# A helical minibinder against NifB

The binder covered a largely nonpolar surface of NifB, a FeMo cofactor biosynthesis protein from Bacillota. This surface ran from an alanine-containing helix, across a strand, to a hydrophobic patch beside a proline-rich loop.

Target sequence: MRIAFATLGQDRIDAHFGEAPAFATYDVTPDNVRFIGMIYLPEQFAEDDKVESRAEMLRECAVVYCTQIGGPAAARLIQQNIHPLKVSEGTSIEGELQRFQTMLKGNPPPWLRKRLAEERESNDKQGG

Starting binder, with two helices: SKKQKEKEKLSIKLEKEIKKLAKIILADDKFIKNSPKGSKEALEAKKIYDKNSKILDKLWGELYTGWFYNPN

Computed backbone of the complex, before any changes:
């Protein structure tokens, strides 16, 4: 599943969702972590357009880590089945990736289990 | 375990409530943006919108922070 991290361009989660200059994206499974790339966001849009643009650019992500997010932005992401997670500023991206993998191996929440099942089914068809 | 099954039931219920609340918040946001500035109806909707945004933040935080950092 795809995960995004709001970042100032370093290996840390250190940006507000609406103000982040970039999102680092990864594909994460219980057994593998793969860096996908950086999503860079234009600075020239109005604040309302920033939320809409960010939600659209992150539409394939299951989870978005950030330090803060406003209620309306969180509501928009939730409606798109994108789950915002707030963490302390400066939290390590590598550390959270390992924690996420541990959670996937253990007992993930029901919405994640559903998403993992859908991804496994897609992989079986592709492999089969 | 019984404790894990109860946590899962609560998670499903809260996620359903959170999605319902998010839909309401987005509808109110649209209504406010399309209303004349300072109208009585827009001001009342803004109060509800602000209240619901705070509730969403609390429920979302409790659901996902607790689950991700205390999964058992």
């Amino acid at each position: 599943m795809r995960i995004a991290f709001a970042t100032l361009g370093q290996d840390r989660i250190d940006a507000h969702f609406g103000e982040a200059p970039a999102f680092a994206t990864y594909d994460v499974t219980p057994d593998n972590v793969r860096f996908i790339g950086m999503i860079y966001l234009p600075e020239q849009f109005a604040e309302d357009d920033k939320v809409e643009s960010r939600a659209e650019m992150l539409r394939e992500c299951a989870v978005v880590y950030c330090t803060q997010i406003g209620g309306p932005a969180a509501a928009r992401l939730i409606q798109q089945n994108i789950h915002p997670l707030k963490v302390s500023e400066g939290t390590s991206i590598e550390g959270e990736l390992q924690r996420f993998q541990t959670m996937l191996k253990g007992n993930p929440p029901p919405w994640l289990r559903k998403r993992l099942a859908e991804e496994r089914e897609s992989n079986d068809k592709q492999g089969g | 375990s019984k404790k894990q099954k109860e946590k899962e039931k609560l998670s499903i219920k809260l996620e359903k409530e959170i999605k319902k609340l998010a839909k309401i918040i987005l509808a109110d946001d649209k209504f406010i943006k399309n209303s004349p500035k300072g109208s009585k109806e827009a001001l009342e909707a803004k109060k509800i919108y602000d209240k619901n945004s705070k509730i969403l933040d609390k429920l979302w935080g409790e659901l996902y922070t607790g689950w991700f950092y205390n999964p058992n």

All structures and outcomes were computed rather than measured, with each mutation's effect deduced from the predicted interface. Each design was built on and compared with the baseline, the best design up to that point. Residues belong to the binder unless marked as the target's.

## 1. K19->Y and A22->W

In the first helix, K19 hydrogen-bonded to target Q79 and N81, while A22 lay against target A75 and Q79. Together, K19->Y and A22->W were computed to be strongly unfavorable, and the start remained the baseline. The complex could not be modelled reliably, so crowding by tryptophan was only a possible explanation.

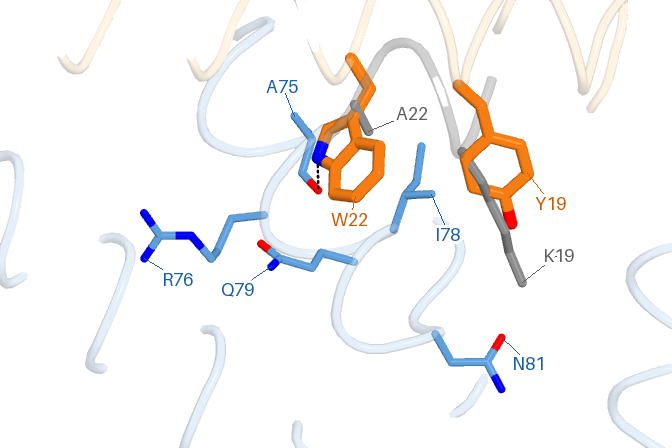
A22->W and K19->Y near target A75, Q79 and N81, with old side chains gray, new ones orange and target residues blue. Each close-up shows one of several predicted models, with close polar atoms joined by dashes; some don't hold up in repeat predictions, and the text doesn't count them.

## 2. L43->K and F68->P

In the second helix, L43->K changed a residue without lasting target contact, and F68->P removed a ring lying against target L85, F100, M103 and W111. The pair was predicted to be tolerated but was not kept. P68 only grazed target N107. Y69 gained contact with target M103, perhaps compensating in part.

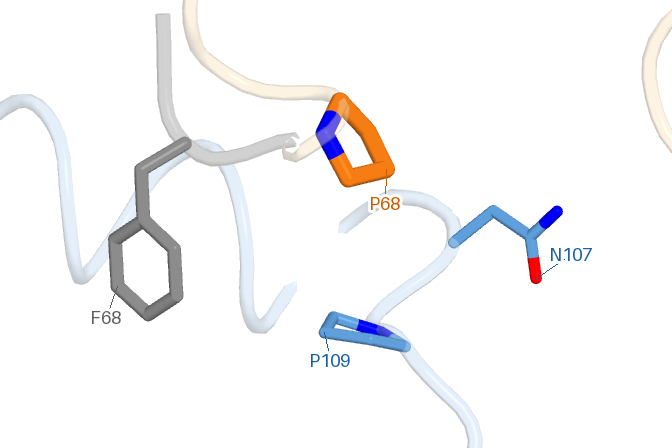
F68->P near target N107 and P109, with the old binder overlaid on the new pose.

## 3. W60->M and F68->Y

W60 touched target I78 and H83 and hydrogen-bonded to the backbone of target P84, while F68 occupied the hydrophobic patch. With W60->M and F68->Y, the modelled interface improved greatly, and this became the baseline. M60 lay against target A74, I78 and P84, and Y68 hydrogen-bonded to target Y65. Either methionine's flexibility or the new hydroxyl could have helped.

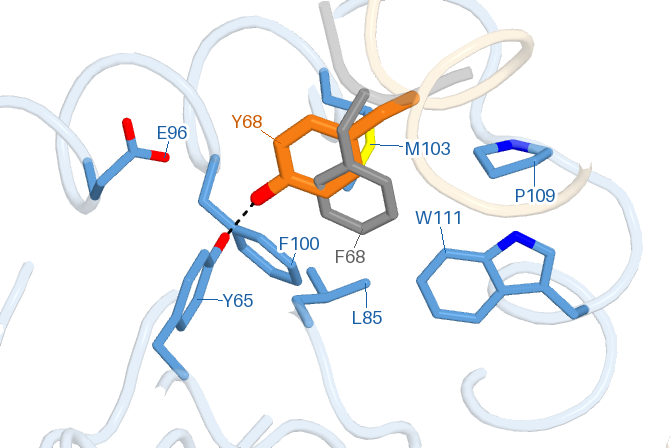
F68->Y among target Y65, L85, M103 and W111.

## 4. D29->Q and Y68->K

D29 rested on target P72, and Y68 contacted target Y65, L85 and M103. After D29->Q and Y68->K, the modelled interaction was about as strong, and the baseline stood. Q29 made only marginal contact, and K68 traded the ring's contacts for a backbone hydrogen bond with target R99, suggesting that tyrosine was dispensable.

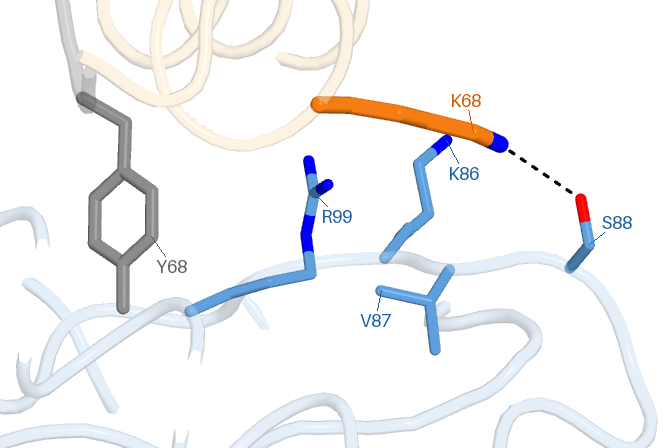
Y68->K near target V87 and R99, with the old binder overlaid on the new pose.

## 5. Y68->I

Y68->I alone removed the hydroxyl bonded to target Y65 and the ring touching target L85 and M103. This design was predicted to bind much more tightly and became the baseline. I68 nestled among target L85, R99, F100 and W111, and L63 gained a backbone hydrogen bond with target W111. A compact, branched hydrocarbon probably fitted this patch better than tyrosine.

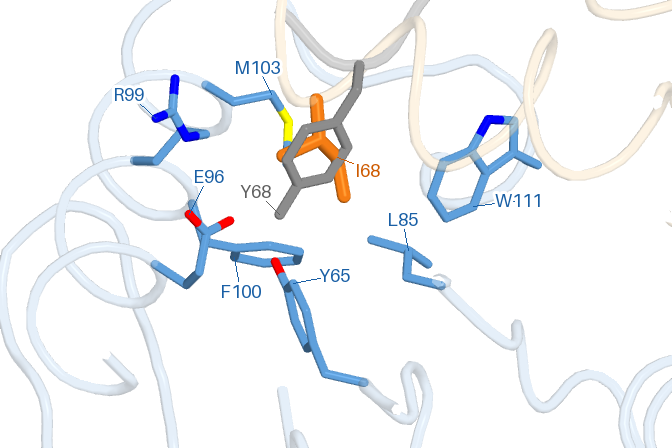
Y68->I among target L85, R99, F100 and W111.

## 6. S53->D and E62->K

S53 only brushed target G71, and E62 had no persistent partner on the target. S53->D with E62->K was computed to be neutral and was not retained. Neither new residue engaged the target further, which probably explained why the charges mattered little.

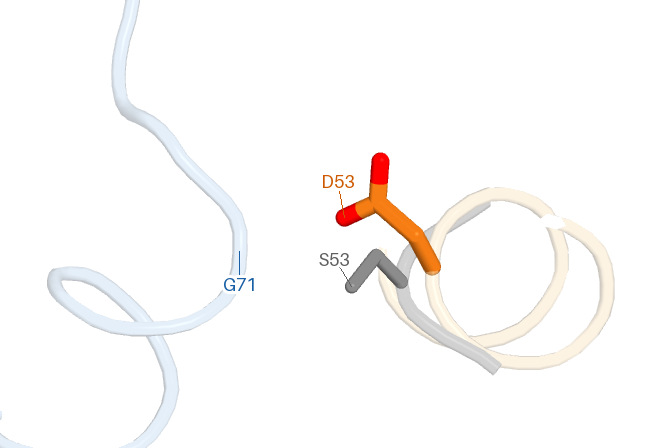
S53->D beside target G71.

## 7. L56->F and I68->W

L56 touched target A75 and I78, and I68 sat in the hydrophobic patch. With L56->F and I68->W, the modelled interface deteriorated, so both were dropped. W68 made broad contact, including a hydrogen bond to target Y65, but F56 left target I78, and D57 lost its salt bridge to target K86. The larger rings may have disturbed the helix's seating.

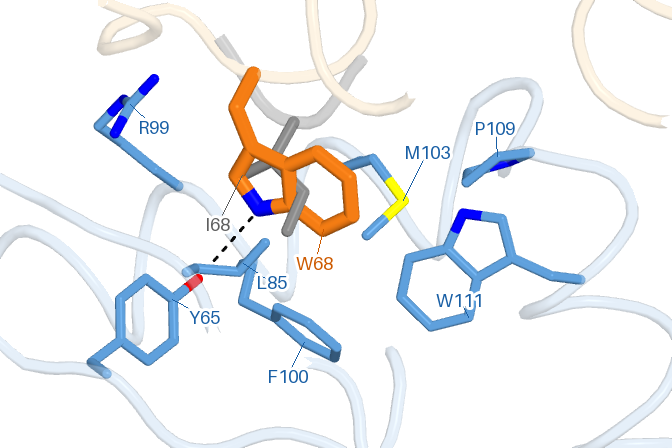
I68->W among target Y65, L85, F100 and W111.

## 8. L10->E and E15->D

L10->E altered a position with no stable target contact, and E15->D shortened a side chain resting on target W111. Predicted binding hardly changed, and the baseline stayed. D15 still reached that tryptophan, so the shorter acid apparently sufficed.

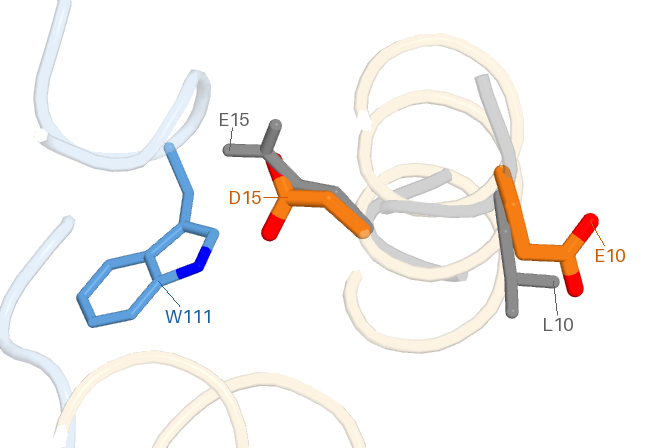
E15->D and L10->E, shown with target W111.

## 9. L26->Q and W67->Q

L26 contacted target A75, R76 and Q79. W67 covered target P108, P109 and P110 and hydrogen-bonded to the backbone of target N107. L26->Q with W67->Q was predicted to be severely damaging and was discarded. Q26 retained only target A75, while Q67 touched target M103 and P109 without the hydrogen bond. Lost nonpolar packing at either site could have been responsible.

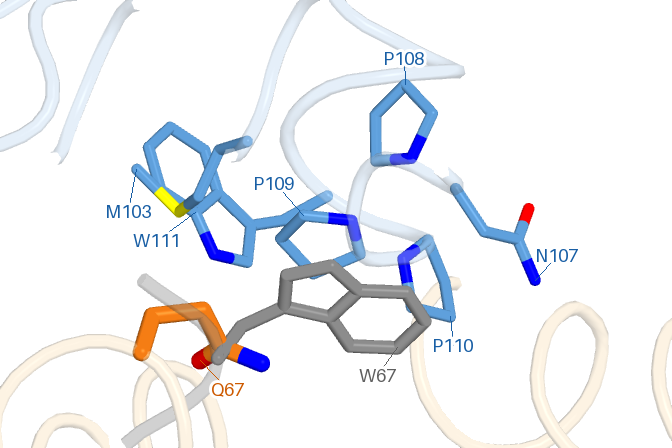
W67->Q beside target M103 and N107 through W111.

## 10. L26->Y

L26->Y put a ring where leucine had met target A75, R76 and Q79. The modelled interaction got weaker, and leucine stayed. Y26 touched only target R76, while K19, A22 and K23 lost contacts with target Q79. Tyrosine was probably too bulky for these closely apposed helices.

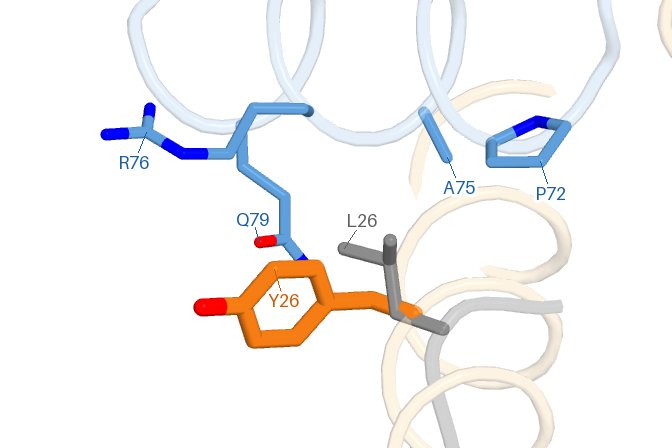
L26->Y near target A75, R76 and Q79.

## 11. Y49->L and L63->N

Y49 lay on target P72, and L63 met target W111 through packing and a backbone hydrogen bond. Y49->L with L63->N was predicted to be advantageous, and both were carried forward. L49 kept its partner, while N63 kept only the hydrogen bond. Elsewhere, I25, K33 and W67 gained packing against target P72, D48 and N107, respectively. The binder may have settled more closely, though neither mutation could be credited alone.

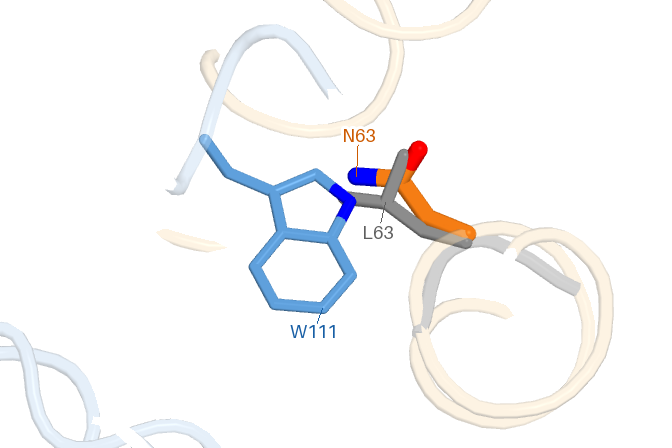
L63->N beside target W111.

## 12. S11->P and P71->S

S11 touched target P110, and P71, in the binder's tail, made a backbone hydrogen bond with target N107. The design with S11->P and P71->S was predicted to bind more weakly and was set aside. P11 preserved its contact, but S71 lost the bond. Proline may have strained the first helix, or serine may have loosened the tail.

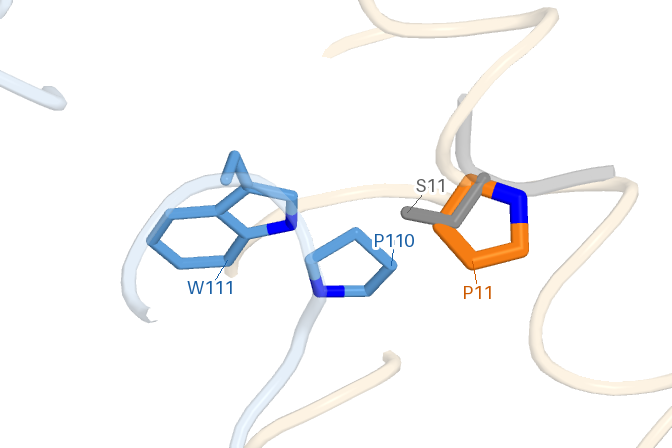
S11->P near target P110 and W111.

## 13. A45->V

A45->V enlarged a second-helix residue that lacked consistent target contact. It was predicted to be tolerated, with no gain, and the baseline held. Valine also stayed off the target, the likely reason for its small effect.

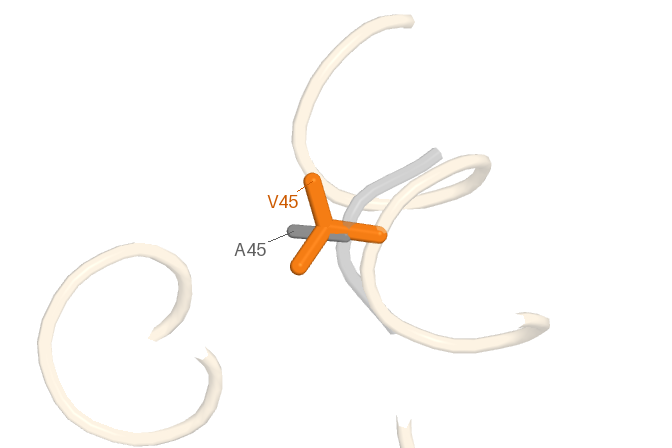
A45->V, with no target residue near enough to draw.

## 14. Y64->V

Y64 spanned target I78, H83, P84, L85 and W111. Y64->V was computed to be unfavorable and was not adopted. Valine no longer reached target I78 or P84, and I68 lost contact with target W111. The ring probably served as a bridge between parts of the site.

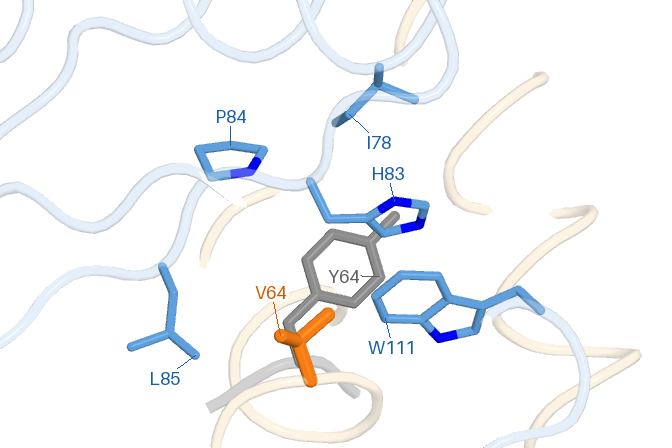
Y64->V among target I78, H83, P84, L85 and W111.

## 15. L56->V and D57->S

L56 leaned on target A75 and I78, and D57 formed a salt bridge with target K86. L56->V and D57->S left predicted binding essentially unchanged, and neither was kept. V56 only skimmed target I78, while S57 hydrogen-bonded to target K86, possibly standing in for the charge pair.

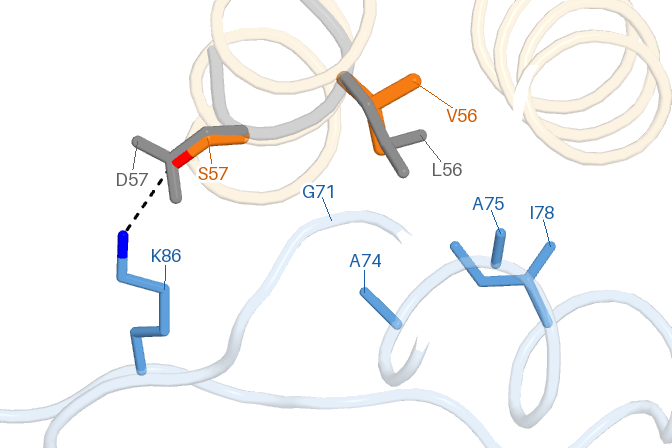
L56->V and D57->S near target A75, I78 and K86.

## 16. S53->N

S53->N lengthened a residue at the fringe of target G71 and P72. The modelled interaction was much the same, so the baseline remained. N53 settled against target G71, but A22, L26 and L49 lost some packing, which may have offset any benefit.

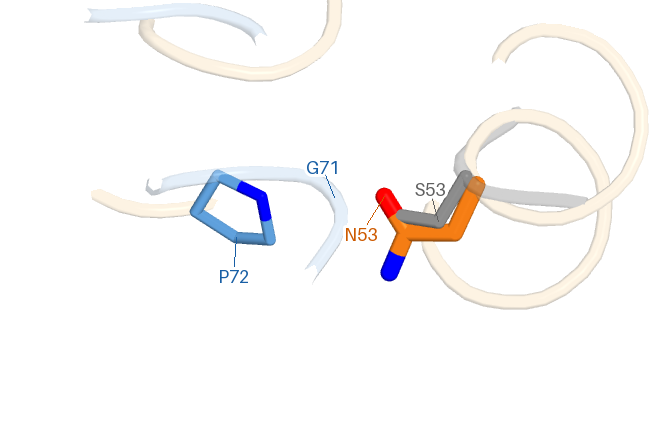
S53->N beside target G71 and P72.

## 17. A22->G and W67->L

A22 fitted against target A75, I78 and Q79, and W67 lay along target N107 through P110. With A22->G and W67->L, the modelled interface deteriorated sharply, and both were rejected. G22 scarcely reached target A75, and L67 kept only target P109. Losing the indole's contacts plausibly hurt, but glycine also removed packing and could have destabilized the helix.

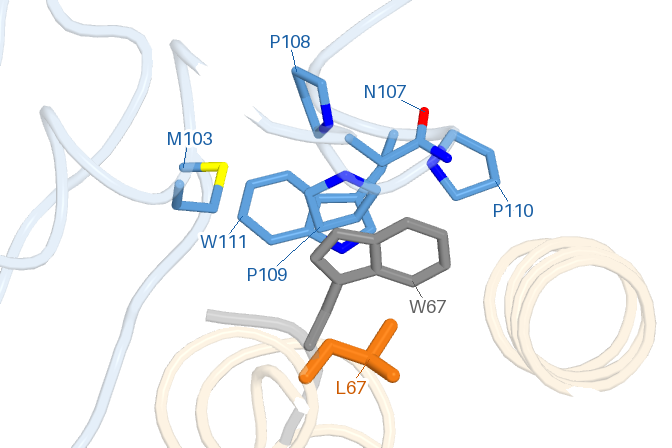
W67->L beside target M103 and N107 through W111.

## The best design and what the target favors

Design 11 ranked highest and was predicted to bind far more tightly than the start, from which it differed by Y49->L, W60->M, L63->N and F68->I.

Final sequence: SKKQKEKEKLSIKLEKEIKKLAKIILADDKFIKNSPKGSKEALEAKKILDKNSKILDKLMGENYTGWIYNPN

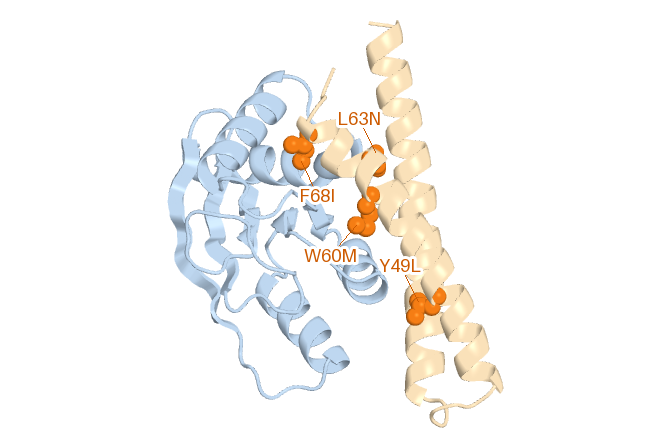
The final complex, with the target pale blue, the binder pale orange and side chains differing from the start as orange spheres.

The predictions favored nonpolar side chains sized to their sites. Single mutations gave the clearest evidence: branched I68 in the patch around target L85 and F100, aromatic Y64 spanning target I78 and W111, and L26 against target A75, R76 and Q79.

Paired mutations gave less direct support for W67 on the target's prolines, a small A22, a flexible M60, and L49 together with N63. Positions with little or no target contact, including 10, 43, 45, 53 and 62, accepted substitution, and the salt bridge from D57 appeared replaceable.

The predictions argued against tyrosine at 26 and valine at 64. Less certainly, they favored avoiding smaller residues at 67, added bulk at 19, 22, 56 or 68, and helix-breaking residues in the first helix.